# Shaping a minibinder for a helix-turn-helix regulator

The target, a helix-turn-helix transcriptional regulator from Acetobacteraceae: MKQKAAETFTLPRVTHPLLVRAMDSALVDPGHASLTQAWHQAGMSERSFRRHFLNETGMTWQAWITQARLFHAATLLAEGQRVTDVSAEVGYASLSAFAKAFTHLLGQSPVRFRKSQESK

The starting minibinder, 94 residues long: MSAVEIAEEIARKMAETGELSEEVLELAENLYEYAIKYGISVKEDLEKTGRKILVLLELISSPDKSEKVKRQALFHLRFYLERLARRIEEKKRR

Predicted starting complex, target first:
């Protein structure tokens, strides 16, 4: 467990070039990114990739890509895109599953978030 | 400051204060100007990246968001800032 004397500015930082390559690749189209594509891009076995990714980021690949998808969704909603289109774009088959996940991460529903961005 | 140093400073200030201060906004503007100076595409890449950075900055600075959400947003913010800085440095060498 890391010492948190200076708290939040000690965030994990990803410097491993092969992990950065895999993460960069996934962010091109987060809704279709997969763990298999990620460890292929990194040139590692799945087991090695999972271990290195967890060590460097403090989270699983699935947790990270889920966050990346939902933050990407927030960007698309801020642009005024329809909630149903955004849900599909970021890889959710169910609008209710998307709304639940989005609300859990962003603290408000996709509809309310999109509305809050219209005056910006 | 270099693009890398600007990116690091934005991330550090947001991690330390969680405030969208005039200093953070000026650093973000400087990084954007660097991207333009070194020919990063304004139409697709820079606009999309800039919008993601702004959304993340807003989330981190929101008093309504939990500490967990802010930490997750900060992690992604740092990654996008470093990604942009790497691209600026690559263009600068050409």
């Amino acid at each position: 467990m890391k010492q948190k004397a200076a708290e939040t500015f000690t965030l994990p930082r990803v410097t491993h070039p092969l992990l950065v390559r895999a993460m960069d690749s996934a962010l091109v189209d987060p809704g279709h990114a997969s763990l298999t594509q990620a460890w292929h891009q990194a040139g590692m076995s799945e087991r090695s990739f999972r271990r290195h990714f967890l060590n460097e980021t403090g989270m699983t690949w699935q947790a990270w890509i889920t966050q990346a998808r939902l933050f990407h969704a927030a960007t698309l909603l801020a642009e005024g895109q329809r909630v149903t289109d955004v849900s599909a774009e970021v890889g959710y088959a169910s609008l209710s599953a998307f709304a639940k996940a989005f609300t859990h991460l962003l603290g408000q529903s996709p509809v309310r978030f999109r509305k809050s961005q219209e005056s910006k | 400051m270099s693009a890398v140093e600007i990116a690091e400073e934005i991330a550090r200030k947001m991690a330390e204060t969680g405030e969208l201060s005039e200093e953070v906004l000026e650093l973000a503007e400087n990084l954007y100007e660097y991207a333009i100076k070194y020919g990063i595409s304004v139409k697709e890449d820079l606009e999309k990246t800039g919008r993601k950075i702004l959304v993340l900055l807003e989330l981190i600075s929101s008093p309504d968001k939990s500490e967990k959400v802010k930490r997750q947003a900060l992690f992604h913010l740092r990654f996008y800032l470093e990604r942009l800085a790497r691209r600026i440095e690559e263009k600068k060498r050409r």

The binder's helix 4 lies across a largely hydrophobic target surface formed by Met23, Leu27, Trp64 and Phe71, with polar Gln67 and charged Arg13 and Asp24 alongside. Helix 3 meets the target from Phe71 to Glu79, while helix 1 reaches its N-terminal segment. All structures here are models, so every effect on binding is a prediction rather than a measurement.

Each design modifies the baseline, meaning the best design so far.

## Helix 4 and the target's N-terminal segment

Design 1 combines P63K and H76A. The binder's loop residue Pro63 has no lasting contact, whereas His76 nestles among target Trp64, Gln67, Ala68 and Phe71 and hydrogen-bonds to Gln67. Predicted affinity falls sharply. Lys63 finds no partner and Ala76 reaches only target Phe71, so the lost packing and hydrogen bond are the likely cost.

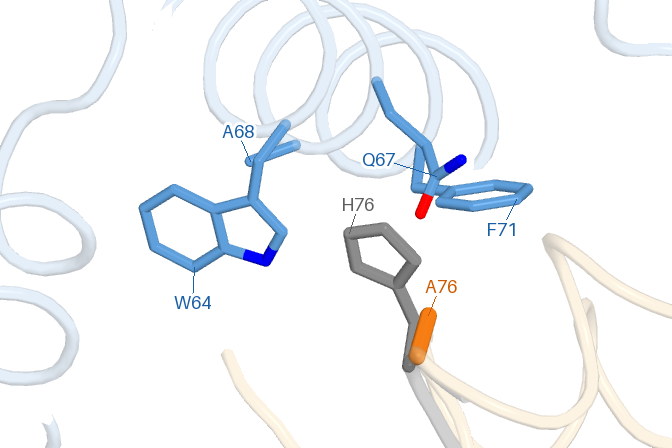
H76A beside target Trp64, Gln67, Ala68 and Phe71, with the old side chain gray, the new one orange and target residues blue. Only one of the repeated predictions is pictured each time, with dashes for its possible hydrogen bonds; the discussion ignores those that don't recur across predictions.

Design 2 makes E8D, A15E, R51L and E58K. The binder's Glu8, Arg51 and Glu58 form salt bridges with target Arg13, Glu79 and Lys120, respectively, and Ala15 rests on target Thr8 and Phe9. Here predicted affinity falls. Glu15 hydrogen-bonds to target Thr10 and Leu51 still lies against target Thr75 and Glu79, but that apparently cannot offset the missing salt bridges.

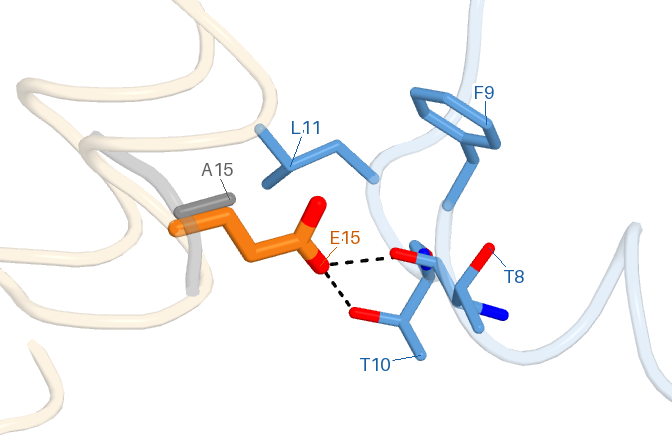
A15E near target Thr8, Phe9, Thr10 and Leu11.

In design 3, F75Y accompanies H76S. Binder Phe75, next to the histidine, sits among target Pro12, Val14, Thr57, Met59 and Trp64. The pair lowers predicted affinity. The binder shifts, bringing Tyr75 against target Met23, Leu27 and Asp24, while Ser76 makes little contact. Either the added hydroxyl or the missing histidine ring could be responsible.

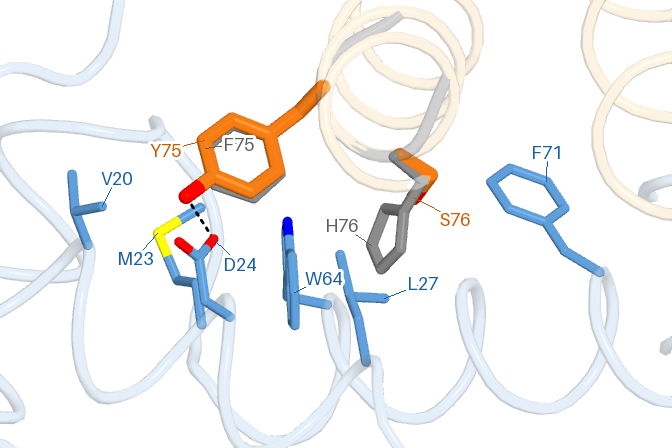
F75Y and H76S near target Met23, Asp24, Leu27 and Phe71, with the old binder overlaid on the new pose.

Design 4 applies E8W and A15V to helix 1, replacing the residues that meet target Arg13, Thr8 and Phe9. A large fall in predicted affinity follows. Trp8 leans on target Phe9 and Arg13, and Val15 only grazes target Thr8 and Leu11. Added bulk seems a poor substitute for a salt bridge and alanine's close fit.

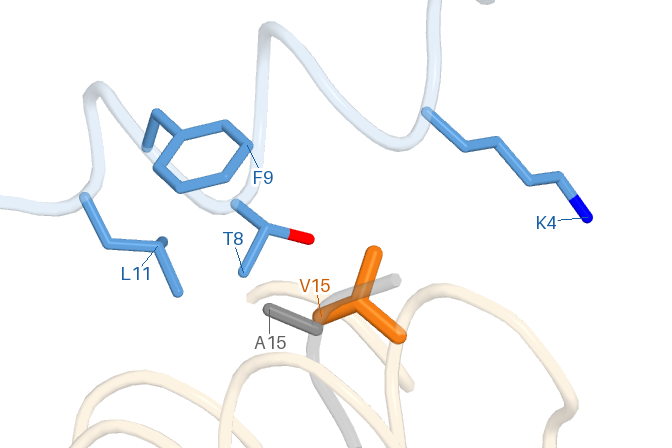
A15V near target Thr8, Phe9 and Leu11.

Design 5 pairs L74M with R83Y in helix 4, where Leu74 touches target Leu11 and Arg83 forms a salt bridge with target Asp24. Predicted affinity falls. Both new residues keep those neighbors, but Tyr83 merely rests against the aspartate. An aromatic ring may suit that charge poorly, though the methionine could also contribute.

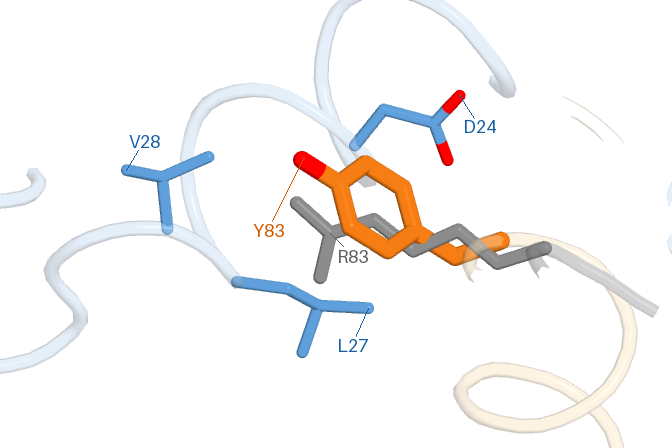
R83Y beside target Asp24, Leu27 and Val28.

Design 6 introduces E16I, R51H, L59R and R78W. Binder Glu16 touches target Phe9, Arg51 pairs with target Glu79, Leu59 covers target Phe71 and Leu106, and Arg78 hydrogen-bonds to the target backbone at Leu11. Predicted affinity falls steeply, and the binder cannot be placed reliably. A charge against the hydrophobic patch is one possible cause, but no contacts can confirm it.

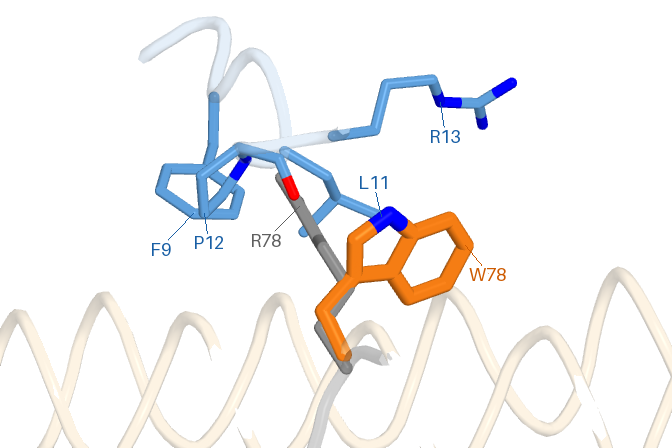
R78W with target Phe9, Leu11, Pro12 and Arg13.

Design 7 joins R12M, where the binder just brushes target Phe9, to H76L, opposite target Gln67. The result is far lower predicted affinity. The pose moves, Met12 has no stable partner, and Leu76 retains only target Phe71. Hydrophobicity alone apparently cannot replace histidine's flat, hydrogen-bonding ring.

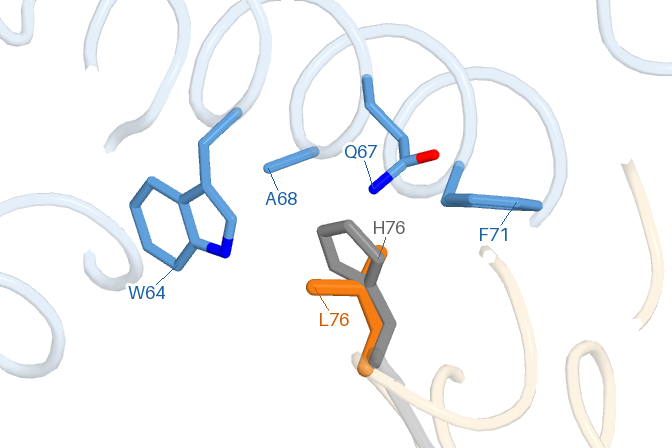
H76L among target Trp64, Gln67, Ala68 and Phe71.

Design 8 carries R12I, E16M, Q72R and R83S. Binder Arg12 and Glu16 lie by target Phe9, Gln72 by target Gln67, and Arg83 by target Asp24. Predicted affinity is essentially unchanged, and the starting design remains the baseline. Met16 meets target Ala5, Arg72 extends to target Leu105, and Ser83 hydrogen-bonds to target Asp24. These gains may balance the salt bridges lost at binder positions 8 and 83.

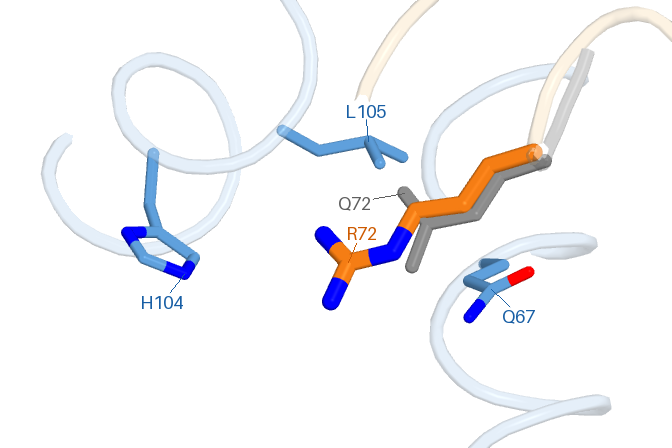
Q72R near target Gln67, His104 and Leu105.

## Helix 3 and the following loop

Design 9 makes K48F and K65F. Lys48, in binder helix 3, has no regular partner, and Lys65, in the loop, touches target Leu106. Predicted affinity rises, and this becomes the baseline. Phe65 settles against target Leu106, Gln108 and Phe113, while Phe48 makes no lasting contact. An aromatic ring on this mostly nonpolar patch plausibly explains the gain, though neither change is tested alone.

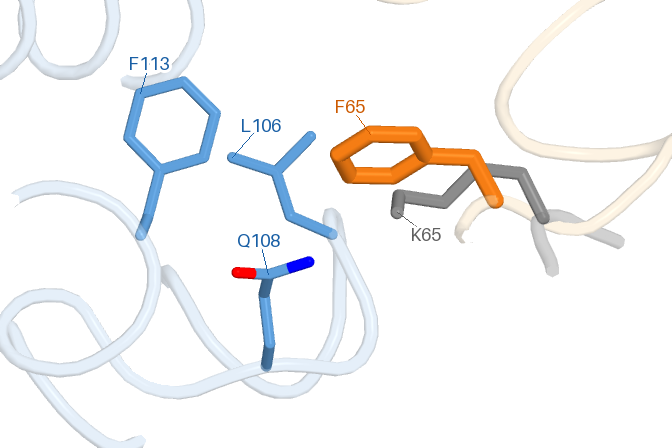
K65F beside target Leu106, Gln108 and Phe113.

## Along the face of helix 4

Design 10 adds K52Q, H76W, F79W and R86Y. Binder Lys52 touches target His72 and Thr75, His76 faces target Gln67, Phe79 covers target Met23 and Leu27, and Arg86 pairs with target Asp24. Predicted affinity falls far below the baseline. The tryptophans preserve the old contacts, including the hydrogen bond, and Gln52 bonds to target Thr75, but Tyr86 loses its partner. Crowding or the lost salt bridge may be responsible.

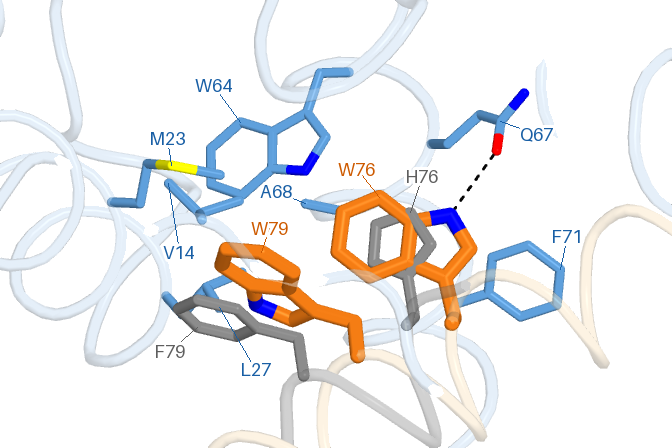
H76W and F79W among target Met23, Leu27, Trp64, Gln67 and Phe71.

In design 11, F48K restores a lysine at a position without steady contact, and H76N replaces the ring lying against target Trp64, Gln67, Ala68 and Phe71. Again predicted affinity falls sharply. Asn76 hydrogen-bonds to target Trp64 and Gln67 but packs only against Phe71, suggesting that hydrogen bonds are insufficient without the ring's fit.

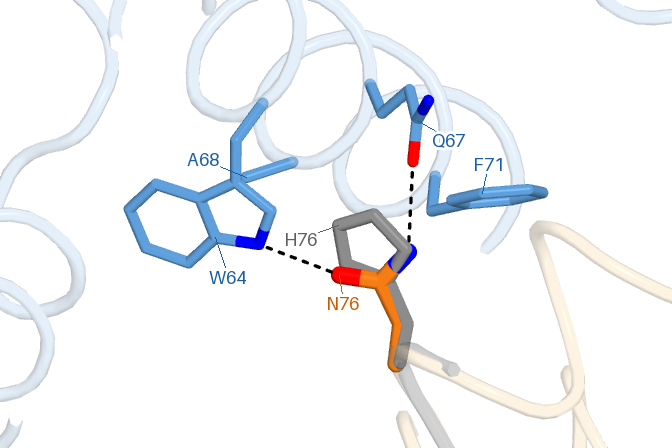
H76N with target Trp64, Gln67, Ala68 and Phe71.

Design 12 combines E16A with R83Y. Binder Glu16 now only skims target Ala5, while Arg83 still pairs with target Asp24. This lowers predicted affinity. Ala16 loses touch, and Tyr83 lies on target Asp24 and Leu27. As in design 5, tyrosine makes no polar bond to the aspartate, unlike arginine or serine, which may be part of the cost.

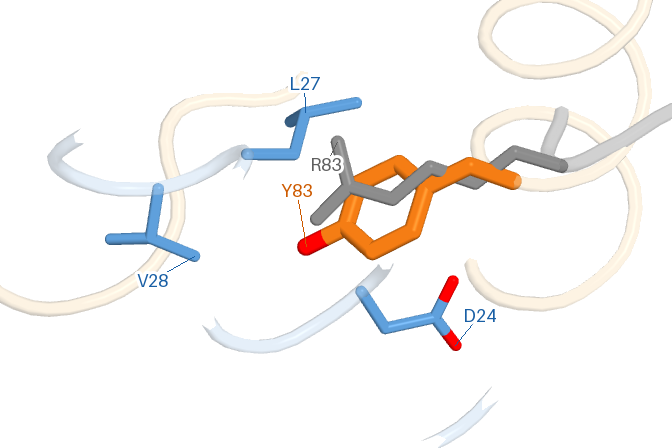
R83Y near target Asp24, Leu27 and Val28.

Design 13 uses H76F and R78S, replacing the binder's hydrogen-bond partners for target Gln67 and Leu11. The fall in predicted affinity is large. Phe76 keeps histidine's packing and Ser78 touches target Pro12, but both hydrogen bonds disappear. Shape alone seems inadequate, although the two losses cannot be separated.

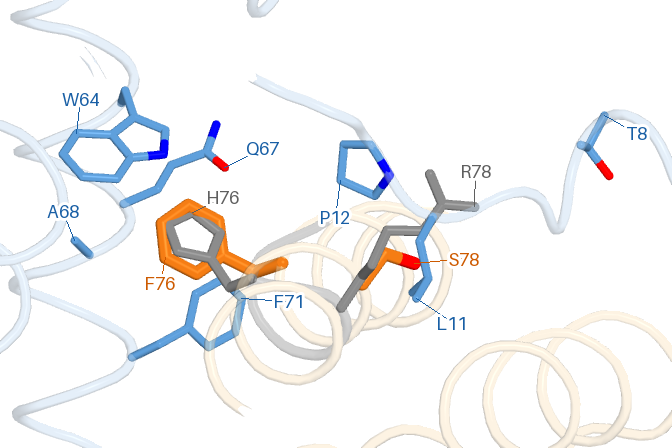
H76F and R78S near target Leu11, Pro12, Trp64, Gln67 and Phe71.

Design 14 brings together A15L, Q72N, F75Y and H76S. Binder Ala15 brushes target Thr8, Gln72 meets target Gln67 and Phe71, and Phe75 and His76 both contact target Trp64. Predicted affinity falls heavily. No dependable pose emerges, leaving the cause open, though the last two changes also appeared in design 3, where the binder shifted.

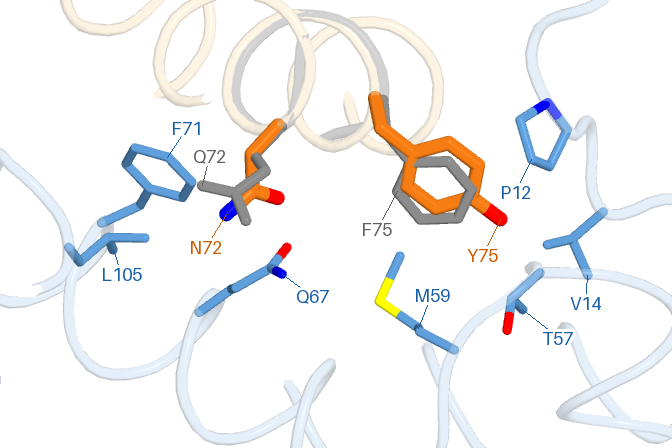
F75Y and Q72N, overlaid on the baseline's pose, near target Pro12, Val14, Met59, Gln67 and Phe71.

Design 15 makes F79L and Y80N. Both binder rings touch target Leu27, and Phe79 also meets target Met23. Predicted affinity rises, so both changes join the baseline. Leu79 now contacts target Met23 and Trp64, Asn80 scarcely reaches target Leu27, and Phe48 engages target Thr75, Leu76 and Glu79. Smaller side chains may let the helix seat better. The gain comes even though binder Arg83 loses its salt bridge.

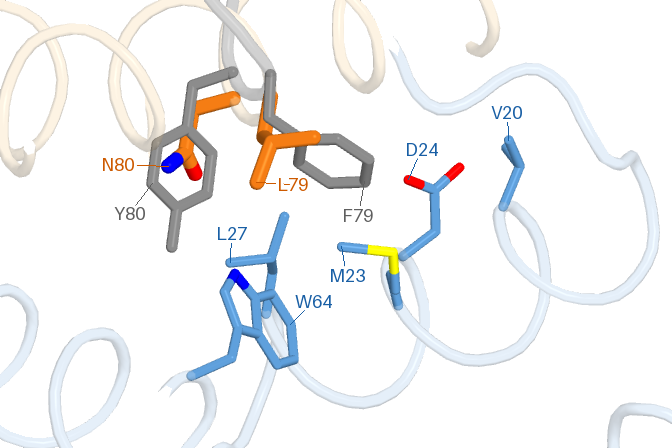
F79L and Y80N beside target Met23, Leu27 and Trp64.

## Around target Phe71 and Leu11

Design 16 introduces S2N, A11I, G18E and L59I. Of the replaced binder residues, only Leu59 in helix 3 has steady contacts, with target Phe71 and Phe113. Predicted affinity rises, and all four changes are carried forward. Ile59 retains only target Phe71, Ile11 grazes target Leu11, and the loop residues Asn2 and Glu18 remain unengaged. These contacts do not explain the gain.

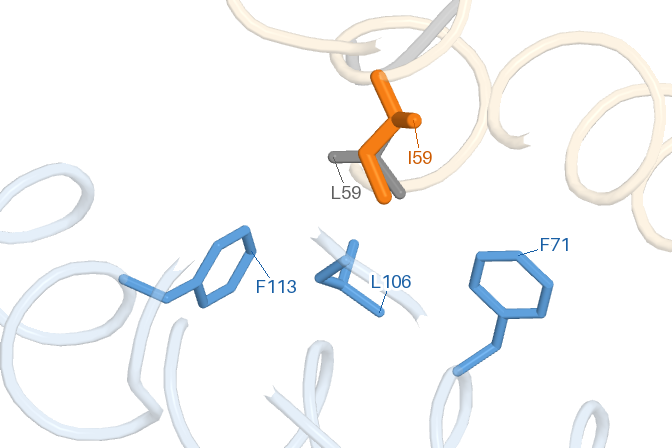
L59I near target Phe71, Leu106 and Phe113.

Design 17 pairs E19L with R71Y. Glu19, in a binder loop, lightly touches target Met1, and Arg71 in helix 4 has no consistent partner. Predicted affinity falls steeply. Leu19 loses its faint contact, while Tyr71 hydrogen-bonds to the backbone of target Thr10 and rests on target Leu11. Nothing in these contacts accounts for so large a fall.

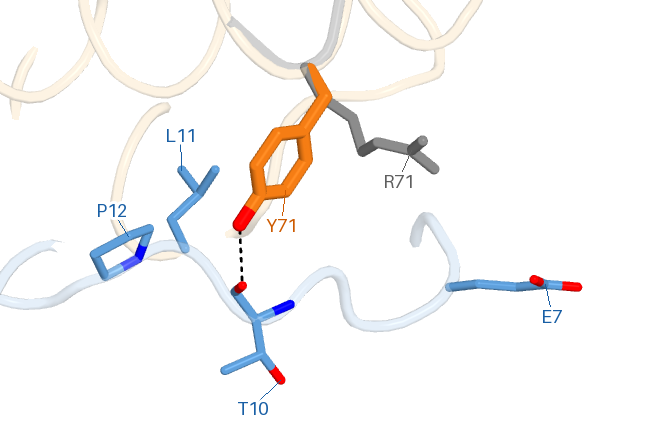
R71Y beside target Thr10, Leu11 and Pro12.

## The whole interface

Design 16 is the best overall, with predicted affinity far above the start. It carries S2N, A11I, G18E, K48F, L59I, K65F, F79L and Y80N.

Its sequence: MNAVEIAEEIIRKMAETEELSEEVLELAENLYEYAIKYGISVKEDLEFTGRKILVLLEIISSPDFSEKVKRQALFHLRLNLERLARRIEEKKRR

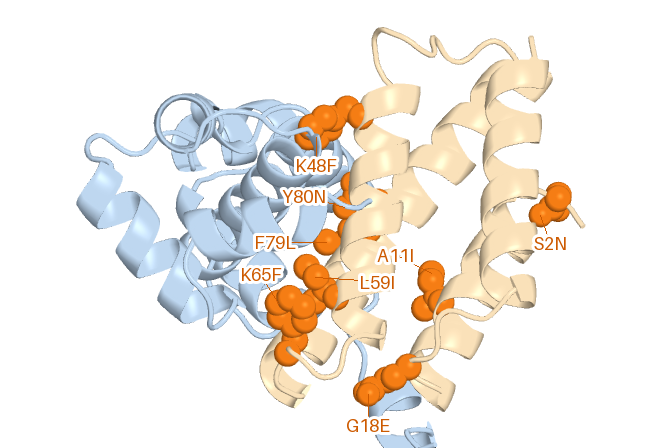
The final complex, with the target pale blue, the binder pale orange and side chains that differ from the start as orange spheres.

The predictions favor a binder anchored by helix 4. His76 offers both a compact ring and a hydrogen bond to target Gln67, and every design replacing it fares worse, though always with other changes present. Beside it, Phe75 suits the mostly nonpolar pocket around target Val14, Met59 and Trp64.

Around this core, the models favor phenylalanines at binder positions 48 and 65, leucine at 79 paired with asparagine at 80, and an aliphatic residue at 59 against target Phe71. At the edges they favor complementary charges: binder Glu8 and Glu82 for target Arg13, Glu58 for target Lys120, and Arg86 for target Asp24.

The predictions argue against tyrosine at binder positions 75 and 83, larger residues at 15, replacing Arg78, combining E19L with R71Y, and giving up several salt bridges without compensation.